# Reading a nanobody's interface with a DUF2203 protein

An isoleucine on a strand of the target offers a binder both a hydrophobic side chain to lean on and a backbone to hydrogen-bond with. The target is a DUF2203 domain-containing protein from Verrucomicrobiota, and the binder is a nanobody. All structures and mutation effects here are computed by a model, not measured.

Target sequence: MAWRFRKHYTLAEARALLPQLRLWLGQLQRLRRDLASYEQSTEPHLIQGDDFGGGKVNQWIRNLSAFKELLEEFNQREIQIKDLDRGLVDFPAIQANREVFLCWEQHEDDITYWHDLESGFGGREKL

Starting nanobody: QVQLQESGGGLVQPGGSLRLSCAASGFTIFLYDMSWVRQAPGEGREWVSDIRWQNGETFYADSVKGRFTIARDNVKNTLYLLMDSLKSDDTAVYYCARRDDYSGRGSIEGLAHWGQGTQVTVSS

In silico complex, binder last:
């Protein structure tokens, strides 16, 4: 039997990450807003190697790099960001020899829900 | 000012190949889940493929699995659909769309900001 994920969390392991995840999710949300507000017209100039009034381009590049680095922290831990704006994440876990998700939104004090891999947020049940 | 512009459609023979492009402006495609959707004549819209922003994971409708490939080019801010082994049933207008609500993955639910579409016609 092949699991879909290589990392599986106990409830305690997932809960221990929440303080760090609150910080990382906040940073990702801010970075995405900053990146989204940047004018699209400057991106073709970067592709072509044009110099473009360095301060805005350099900030955009730094923001993109920071975003990718933070995203890698989630990818390495196999934490699924299901909705970045809501701060909704799923942790792979094992219950009764089945893969499930422990489900948490950043406004919730603690992890108190789970769902099947296919059910999503709407199908979550209290632990 | 989110805009999506599809291109690359056309007339192709069965068994042929086509590459669709979707140029994005007003946002960075690598920060969002992106989708291809198609609408055959007289039919509703059918989800075709997703690519996840977080990890680049790809998903396909059973009808196109193994024949179509979704890809993105972050440098060009462009989404692609590479279509191989085309069949007459693939005839449709193809749209790219940005997914703003993940709850609808694998369907058209949750898709926002649609392109204008590009016609693909597979006919002998």
């Amino acid at each position: 039997m092949a699991w879909r994920f290589r990392k599986h969390y106990t409830l305690a392991e997932a809960r221990a990450l929440l303080p760090q995840l609150r910080l990382w999710l906040g940073q990702l949300q801010r970075l995405r807003r900053d990146l989204a507000s940047y004018e699209q017209s400057t991106e073709p100039h970067l592709i072509q190697g044009d110099d473009f009034g360095g301060g805005k381009v350099n900030q955009w590049i730094r923001n993109l790099s920071a975003f990718k680095e933070l995203l890698e922290e989630f990818n390495q831990r196999e934490i699924q960001i299901k909705d970045l704006d809501r701060g909704l994440v799923d942790f792979p876990a094992i219950q009764a020899n089945r893969e499930v998700f422990l489900c948490w939104e950043q406004h919730e004090d603690d992890i108190t829900y789970w769902h099947d891999l296919e059910s999503g947020f709407g199908g979550r049940e209290k632990l | 000012q989110v805009q999506l512009q599809e291109s690359g459609g056309g007339l192709v023979q069965p068994g042929g190949s086509l590459r669709l492009s979707c140029a994005a402006s007003g946002f960075t495609i690598f920060l969002y889940d992106m989708s291809w959707v198609r609408q055959a004549p007289g039919e509703g819209r059918e989800w075709v493929s997703d690519i996840r922003w977080q990890n680049g994971e790809t998903f396909y409708a059973d009808s196109v699995k193994g024949r179509f490939t979704i890809a993105r080019d972050n440098v060009k801010n462009t989404l692609y659909l590479l279509m191989d082994s085309l069949k007459s049933d693939d005839t449709a207008v193809y749209y790219c769309a940005r997914r703003d609500d993940y709850s609808g993955r694998g369907s058209i639910e949750g898709l926002a900001h649609w392109g204008q579409g590009t016609q693909v016609t597979v006919s002998s």

Numbering runs sequentially along each chain, with no antibody scheme, and the isoleucine is target I81. Each design is made from and compared with the reference, the best design so far, beginning with the starting nanobody.

## D101S

Binder D101, in CDR3, sits close to another acidic residue, target D83. What happens when it becomes serine?

The mutation is predicted to stabilize the complex greatly, and this design becomes the reference. S101 only grazes D83, while the backbone of binder Y102 gains a hydrogen bond to target R86. Removing the repulsion probably lets the loop settle against the target.

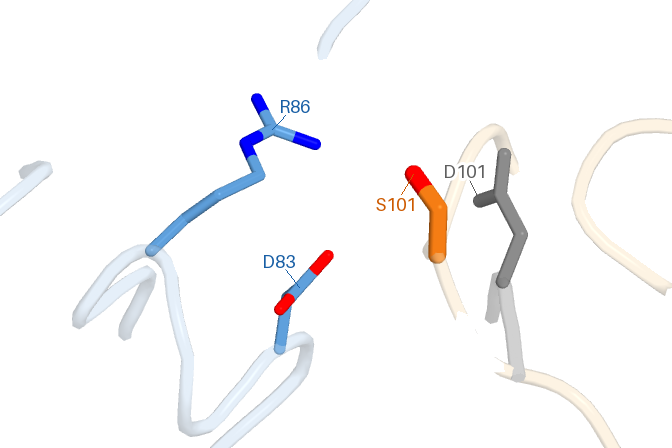
D101S beside target D83 and R86, with the old side chain gray, the new one orange and target residues blue. The close-ups each come from a single predicted structure, whose polar contacts are dashed; the text follows the consensus of the predictions, so the two can differ.

## F27Y and Y102W

Binder F27, in CDR1, brushes target E39. Binder Y102 rests on target K82, D83 and G120, with backbone hydrogen bonds to D83 and R86. How do different aromatics fare?

Predicted stability is about the same, so the reference stays. Y27 remains marginal, and W102 keeps the K82 contact and both backbone bonds, which may matter more than the exact ring.

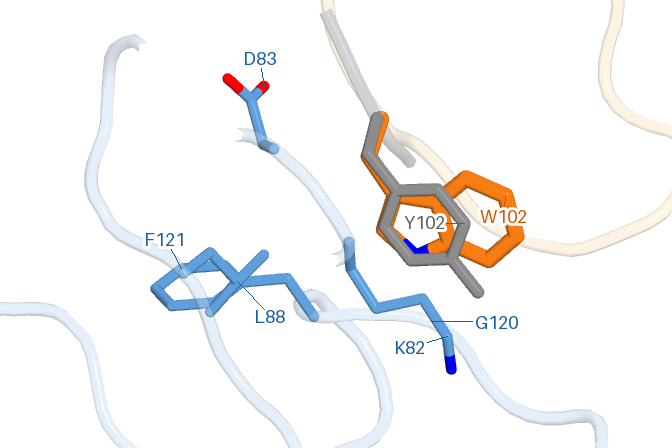
Y102W among target K82, D83, L88, G120 and F121.

## F30L

In CDR1, binder F30 lies against L64 on a target helix. What does leucine do here?

By the model, binding is about as likely as before, and F30 stays. L30 merely skims target K68, and binder Y102 leaves target G120, suggesting that neither the L64 nor the G120 contact is essential.

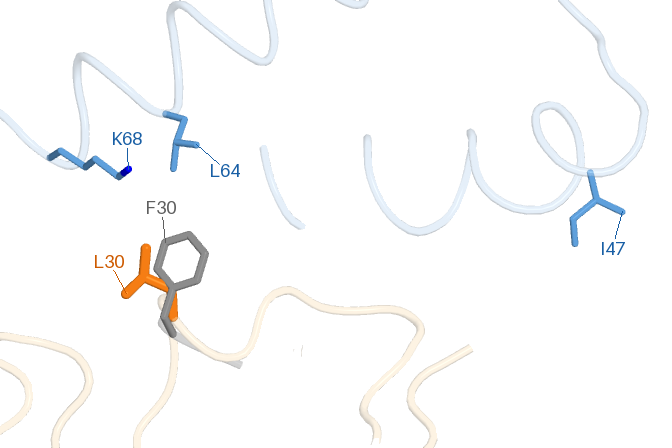
F30L with target I47, L64 and K68.

## N55D

Binder N55, in CDR2, lightly touches target N75 and Q80. What if its amide becomes an acid?

This design is less likely to bind, by the model, and is set aside. D55 still grazes N75, while binder R52 trades its bond to the target I81 backbone for contact with Q80. The new charge may be unfavorable, but the contacts do not clearly explain the result.

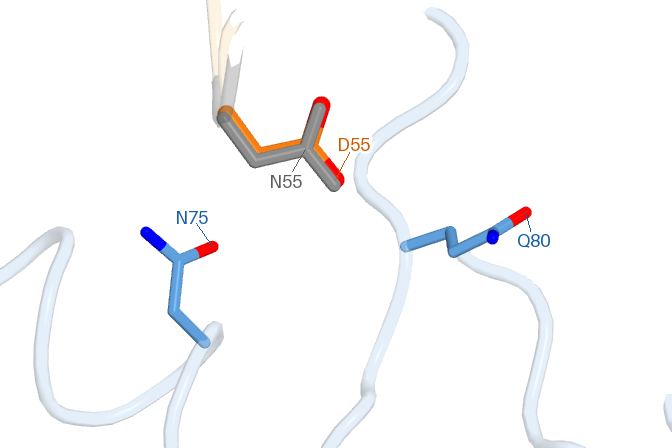
N55D near target N75 and Q80.

## G26R and T28S

In CDR1, binder G26 scarcely reaches target E39, while binder T28 hydrogen-bonds to it through backbone and side chain. What comes of arginine and serine here?

Together they are predicted to stabilize the complex, and both enter the reference. S28 preserves the E39 bonds, and R26 adds one to the backbone of target Q40. Arginine's reach is a plausible cause, though neither mutation is tested alone.

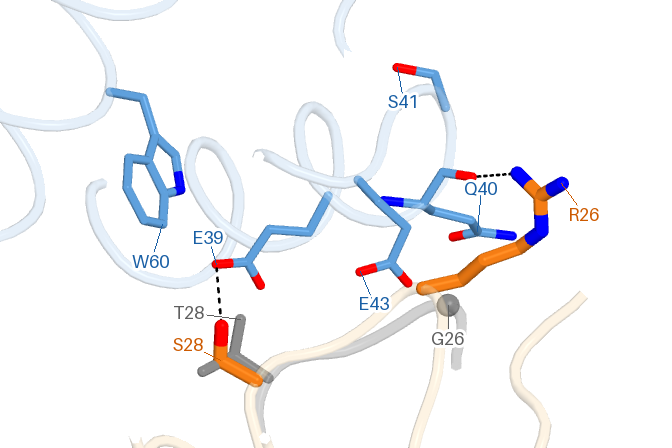
G26R and T28S with target E39, Q40, S41, E43 and W60.

## F30M

How does a flexible methionine compare with binder F30 against target L64?

The model sees little difference in stability, and the reference is unchanged. M30 lies against both L64 and target K68, so this position seems to tolerate several hydrophobic shapes.

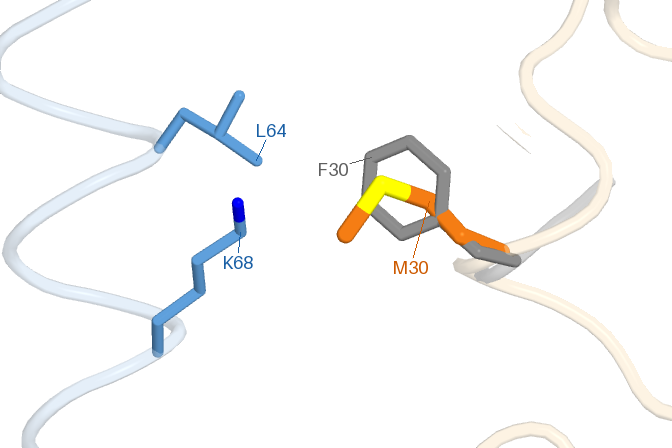
F30M beside target L64 and K68.

## Q54A and S101H

Binder Q54, in CDR2, nestles against target L71, Q80 and I81, hydrogen-bonding to N75 and the backbones of I79 and I81. Binder S101 grazes target D83. What follows from alanine and histidine?

A large destabilization is predicted, and neither mutation is kept. A54 retains only its backbone bond to N75, while H101 still hardly meets D83. Losing the glutamine's bonds is the likelier cause, although histidine may contribute.

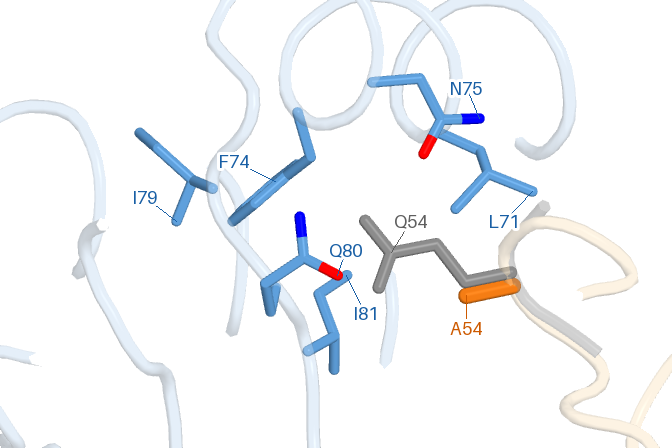
Q54A among target L71, N75, I79, Q80 and I81.

## Q54M and S101K

Suppose binder Q54, bonded to target N75, I79 and I81, becomes the similarly sized methionine, and binder S101, beside target D83, becomes lysine. How does the complex respond?

Binding becomes far less likely, by the model, so the reference stands. The pose shifts: M54 moves to target L35 and A36, K101 finds no lasting partner, and CDR1 loses bonds to target E39 and Q40. Size probably cannot substitute for the amide, though lysine's effect cannot be separated.

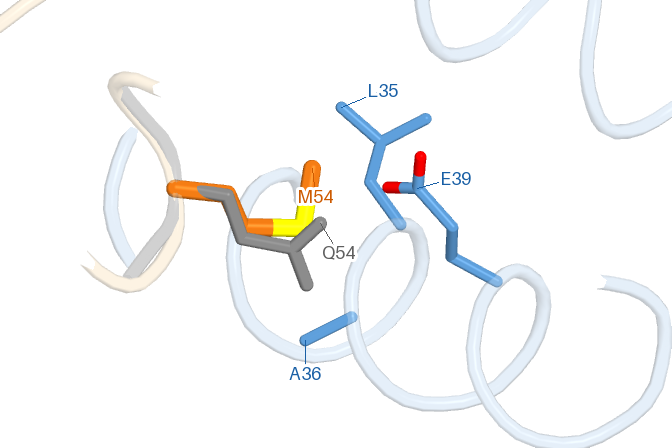
Q54M with target L35, A36 and E39, the old binder laid onto the new pose.

## Y32D

Binder Y32, in CDR1, leans on the positively charged target R32. What does aspartate do in its place?

It is predicted to destabilize the complex severely and is dropped. D32 forms a salt bridge with R32, but binder Y102 loses its backbone bonds to target D83 and R86, and binder Q54 leaves target L71. The ring may help position the nanobody in a way that a short, charged side chain cannot.

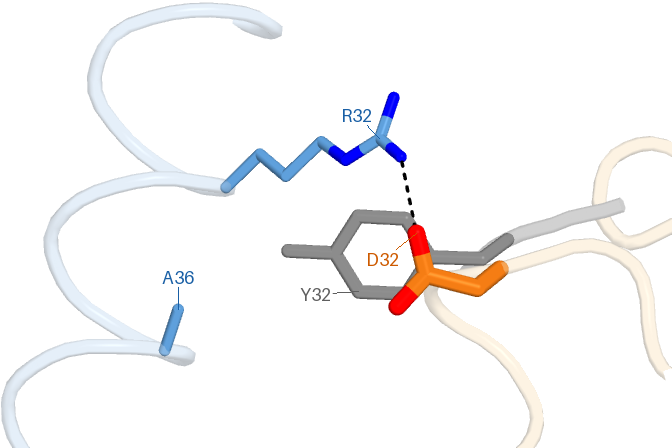
Y32D next to target R32 and A36.

## F27R and Y102H

Binder F27 brushes target E39, and binder Y102 covers target K82, D83 and G120. How do arginine and histidine compare?

By the model, this design is much less likely to bind, and it goes no further. R27 meets target Q40, but binder R26 loses its bond there. H102 touches target K82, D83 and L88 without the backbone bonds to D83 and R86, and binder R105 nears the like-charged K82. Disturbance of either loop could be responsible.

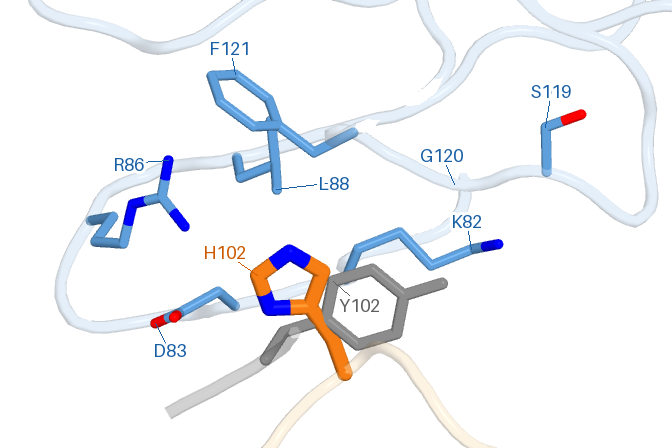
Y102H among target K82, D83, R86, L88 and G120.

## Q54I and Y102N

Binder Q54 bonds to target N75, I79 and I81, and binder Y102 to target D83 and R86. What if they become isoleucine and asparagine?

The pair is predicted to destabilize the complex greatly, leaving the reference in place. In a shifted pose, I54 touches target L71 and I81 without hydrogen bonds, and N102 only skims D83. Both anchors appear weakened, and their shares of the loss are unknown.

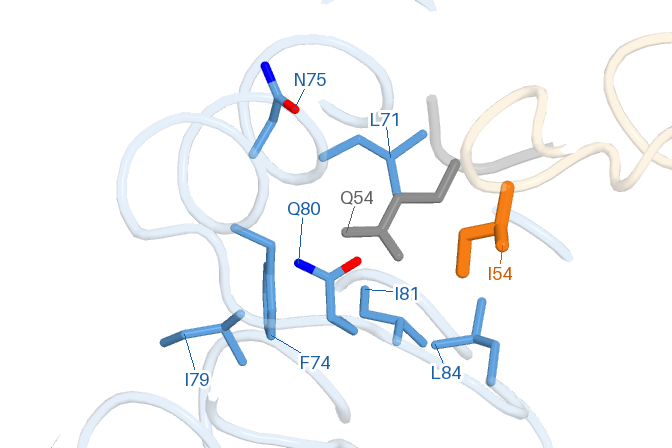
Q54I with target L71, N75, I79, I81 and L84.

## W53F

Binder W53, in CDR2, sits in a hydrophobic patch of target F67, L71, I81 and L84. What does a smaller ring do?

Phenylalanine makes binding more likely, by the model, and joins the reference. F53 touches the same residues, binder R52 gains a hydrogen bond to target Q80, and binder Q54 eases off L71 and Q80. The compact, wholly nonpolar ring may fit the patch more comfortably.

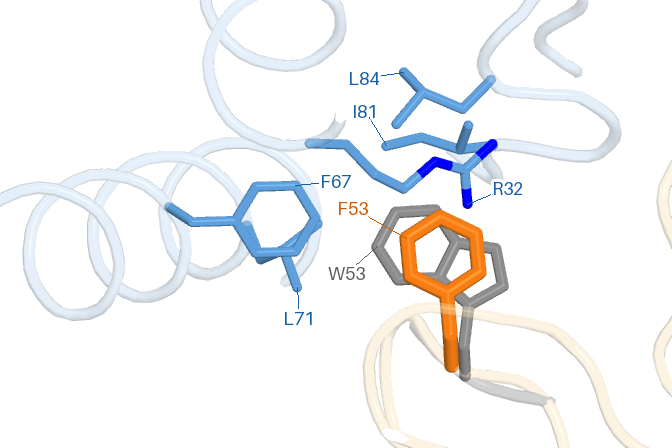
W53F among target R32, F67, L71, I81 and L84.

## E57I and Y102D

Binder E57, in CDR2, forms a salt bridge with target R4, while binder Y102 rests on target K82, D83 and G120. What results from isoleucine and aspartate?

The complex is predicted to be less stable, and both mutations are discarded. I57 has no steady partner. D102 keeps K82 and G120 and bonds to the target F121 backbone, but loses the bonds to D83 and R86. That loss, the missing salt bridge or both may account for the decline.

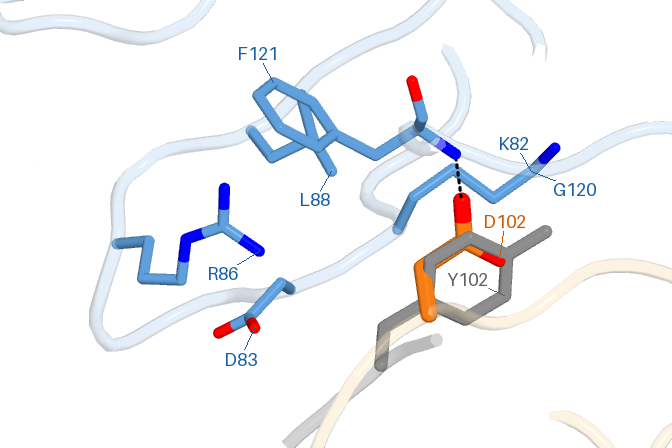
Y102D with target K82, D83, R86, G120 and F121.

## R52V

Binder R52, in CDR2, hydrogen-bonds to target Q80 and the I81 backbone. What happens with valine?

The modelled likelihood of binding hardly changes, and the reference keeps R52. V52 makes no lasting contact, and binder F53 slips off I81. Perhaps arginine's bonds only just repay the cost of immobilizing it and displacing water.

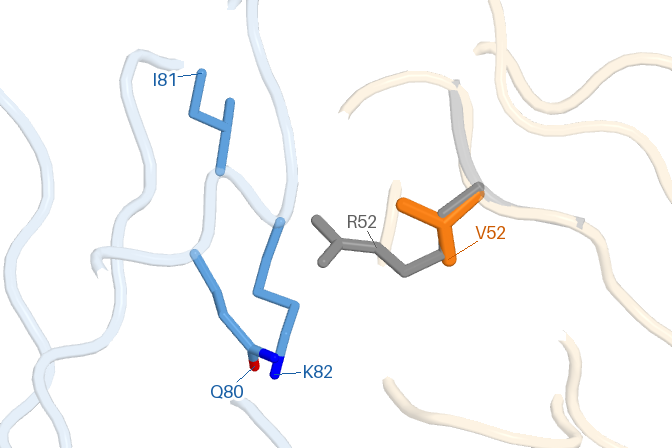
R52V near target Q80, I81 and K82.

## S28K and Y32P

Binder S28 hydrogen-bonds to target E39, and binder Y32 leans on target R32. What do lysine and proline do to CDR1?

They are predicted to destabilize the complex sharply and are not adopted. The nanobody takes a different pose, in which neither new residue holds a contact. Proline may distort the loop and lysine lacks serine's hydroxyl, so either could contribute.

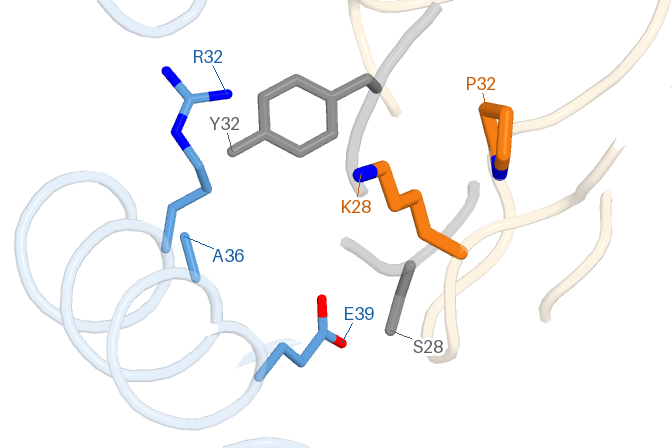
S28K and Y32P with target R32, A36 and E39.

## G26R, T28S, W53F and D101S together

The best design overall carries these four mutations. By the model it is far more likely to bind than the start, and its interface is predicted with confidence.

Final nanobody: QVQLQESGGGLVQPGGSLRLSCAASRFSIFLYDMSWVRQAPGEGREWVSDIRFQNGETFYADSVKGRFTIARDNVKNTLYLLMDSLKSDDTAVYYCARRDSYSGRGSIEGLAHWGQGTQVTVSS

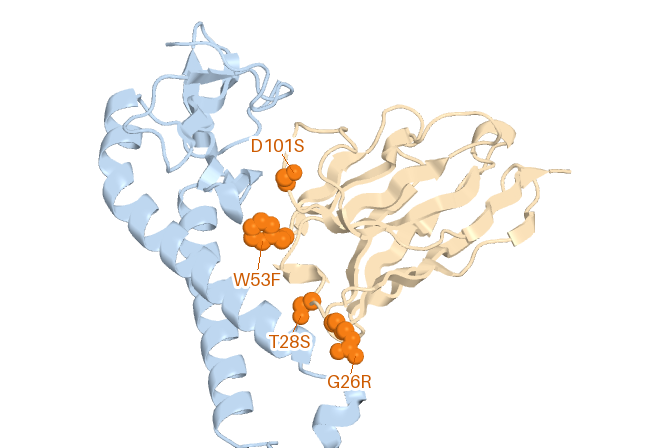
The final complex, with the target pale blue, the binder pale orange and the side chains of G26R, T28S, W53F and D101S as orange spheres.

The predictions favor a binder with phenylalanine at 53 for the hydrophobic patch around target I81, and glutamine at 54 to bond with target N75 and the nearby backbone. In CDR3 they favor a small, neutral residue at 101 and a large aromatic at 102, whose backbone bonds to target D83 and R86. In CDR1 they favor tyrosine at 32 against target R32, a hydroxyl at 28 for target E39 and arginine at 26 for target Q40. The evidence for binder positions 26, 28, 54 and 102 comes only from paired mutations, as does that for keeping E57 opposite target R4.

Binder positions 30 and 52 appear more forgiving. The predictions disfavor aspartate at 32, 55 or 101, and designs that give up the amide at 54 or the large ring at 102.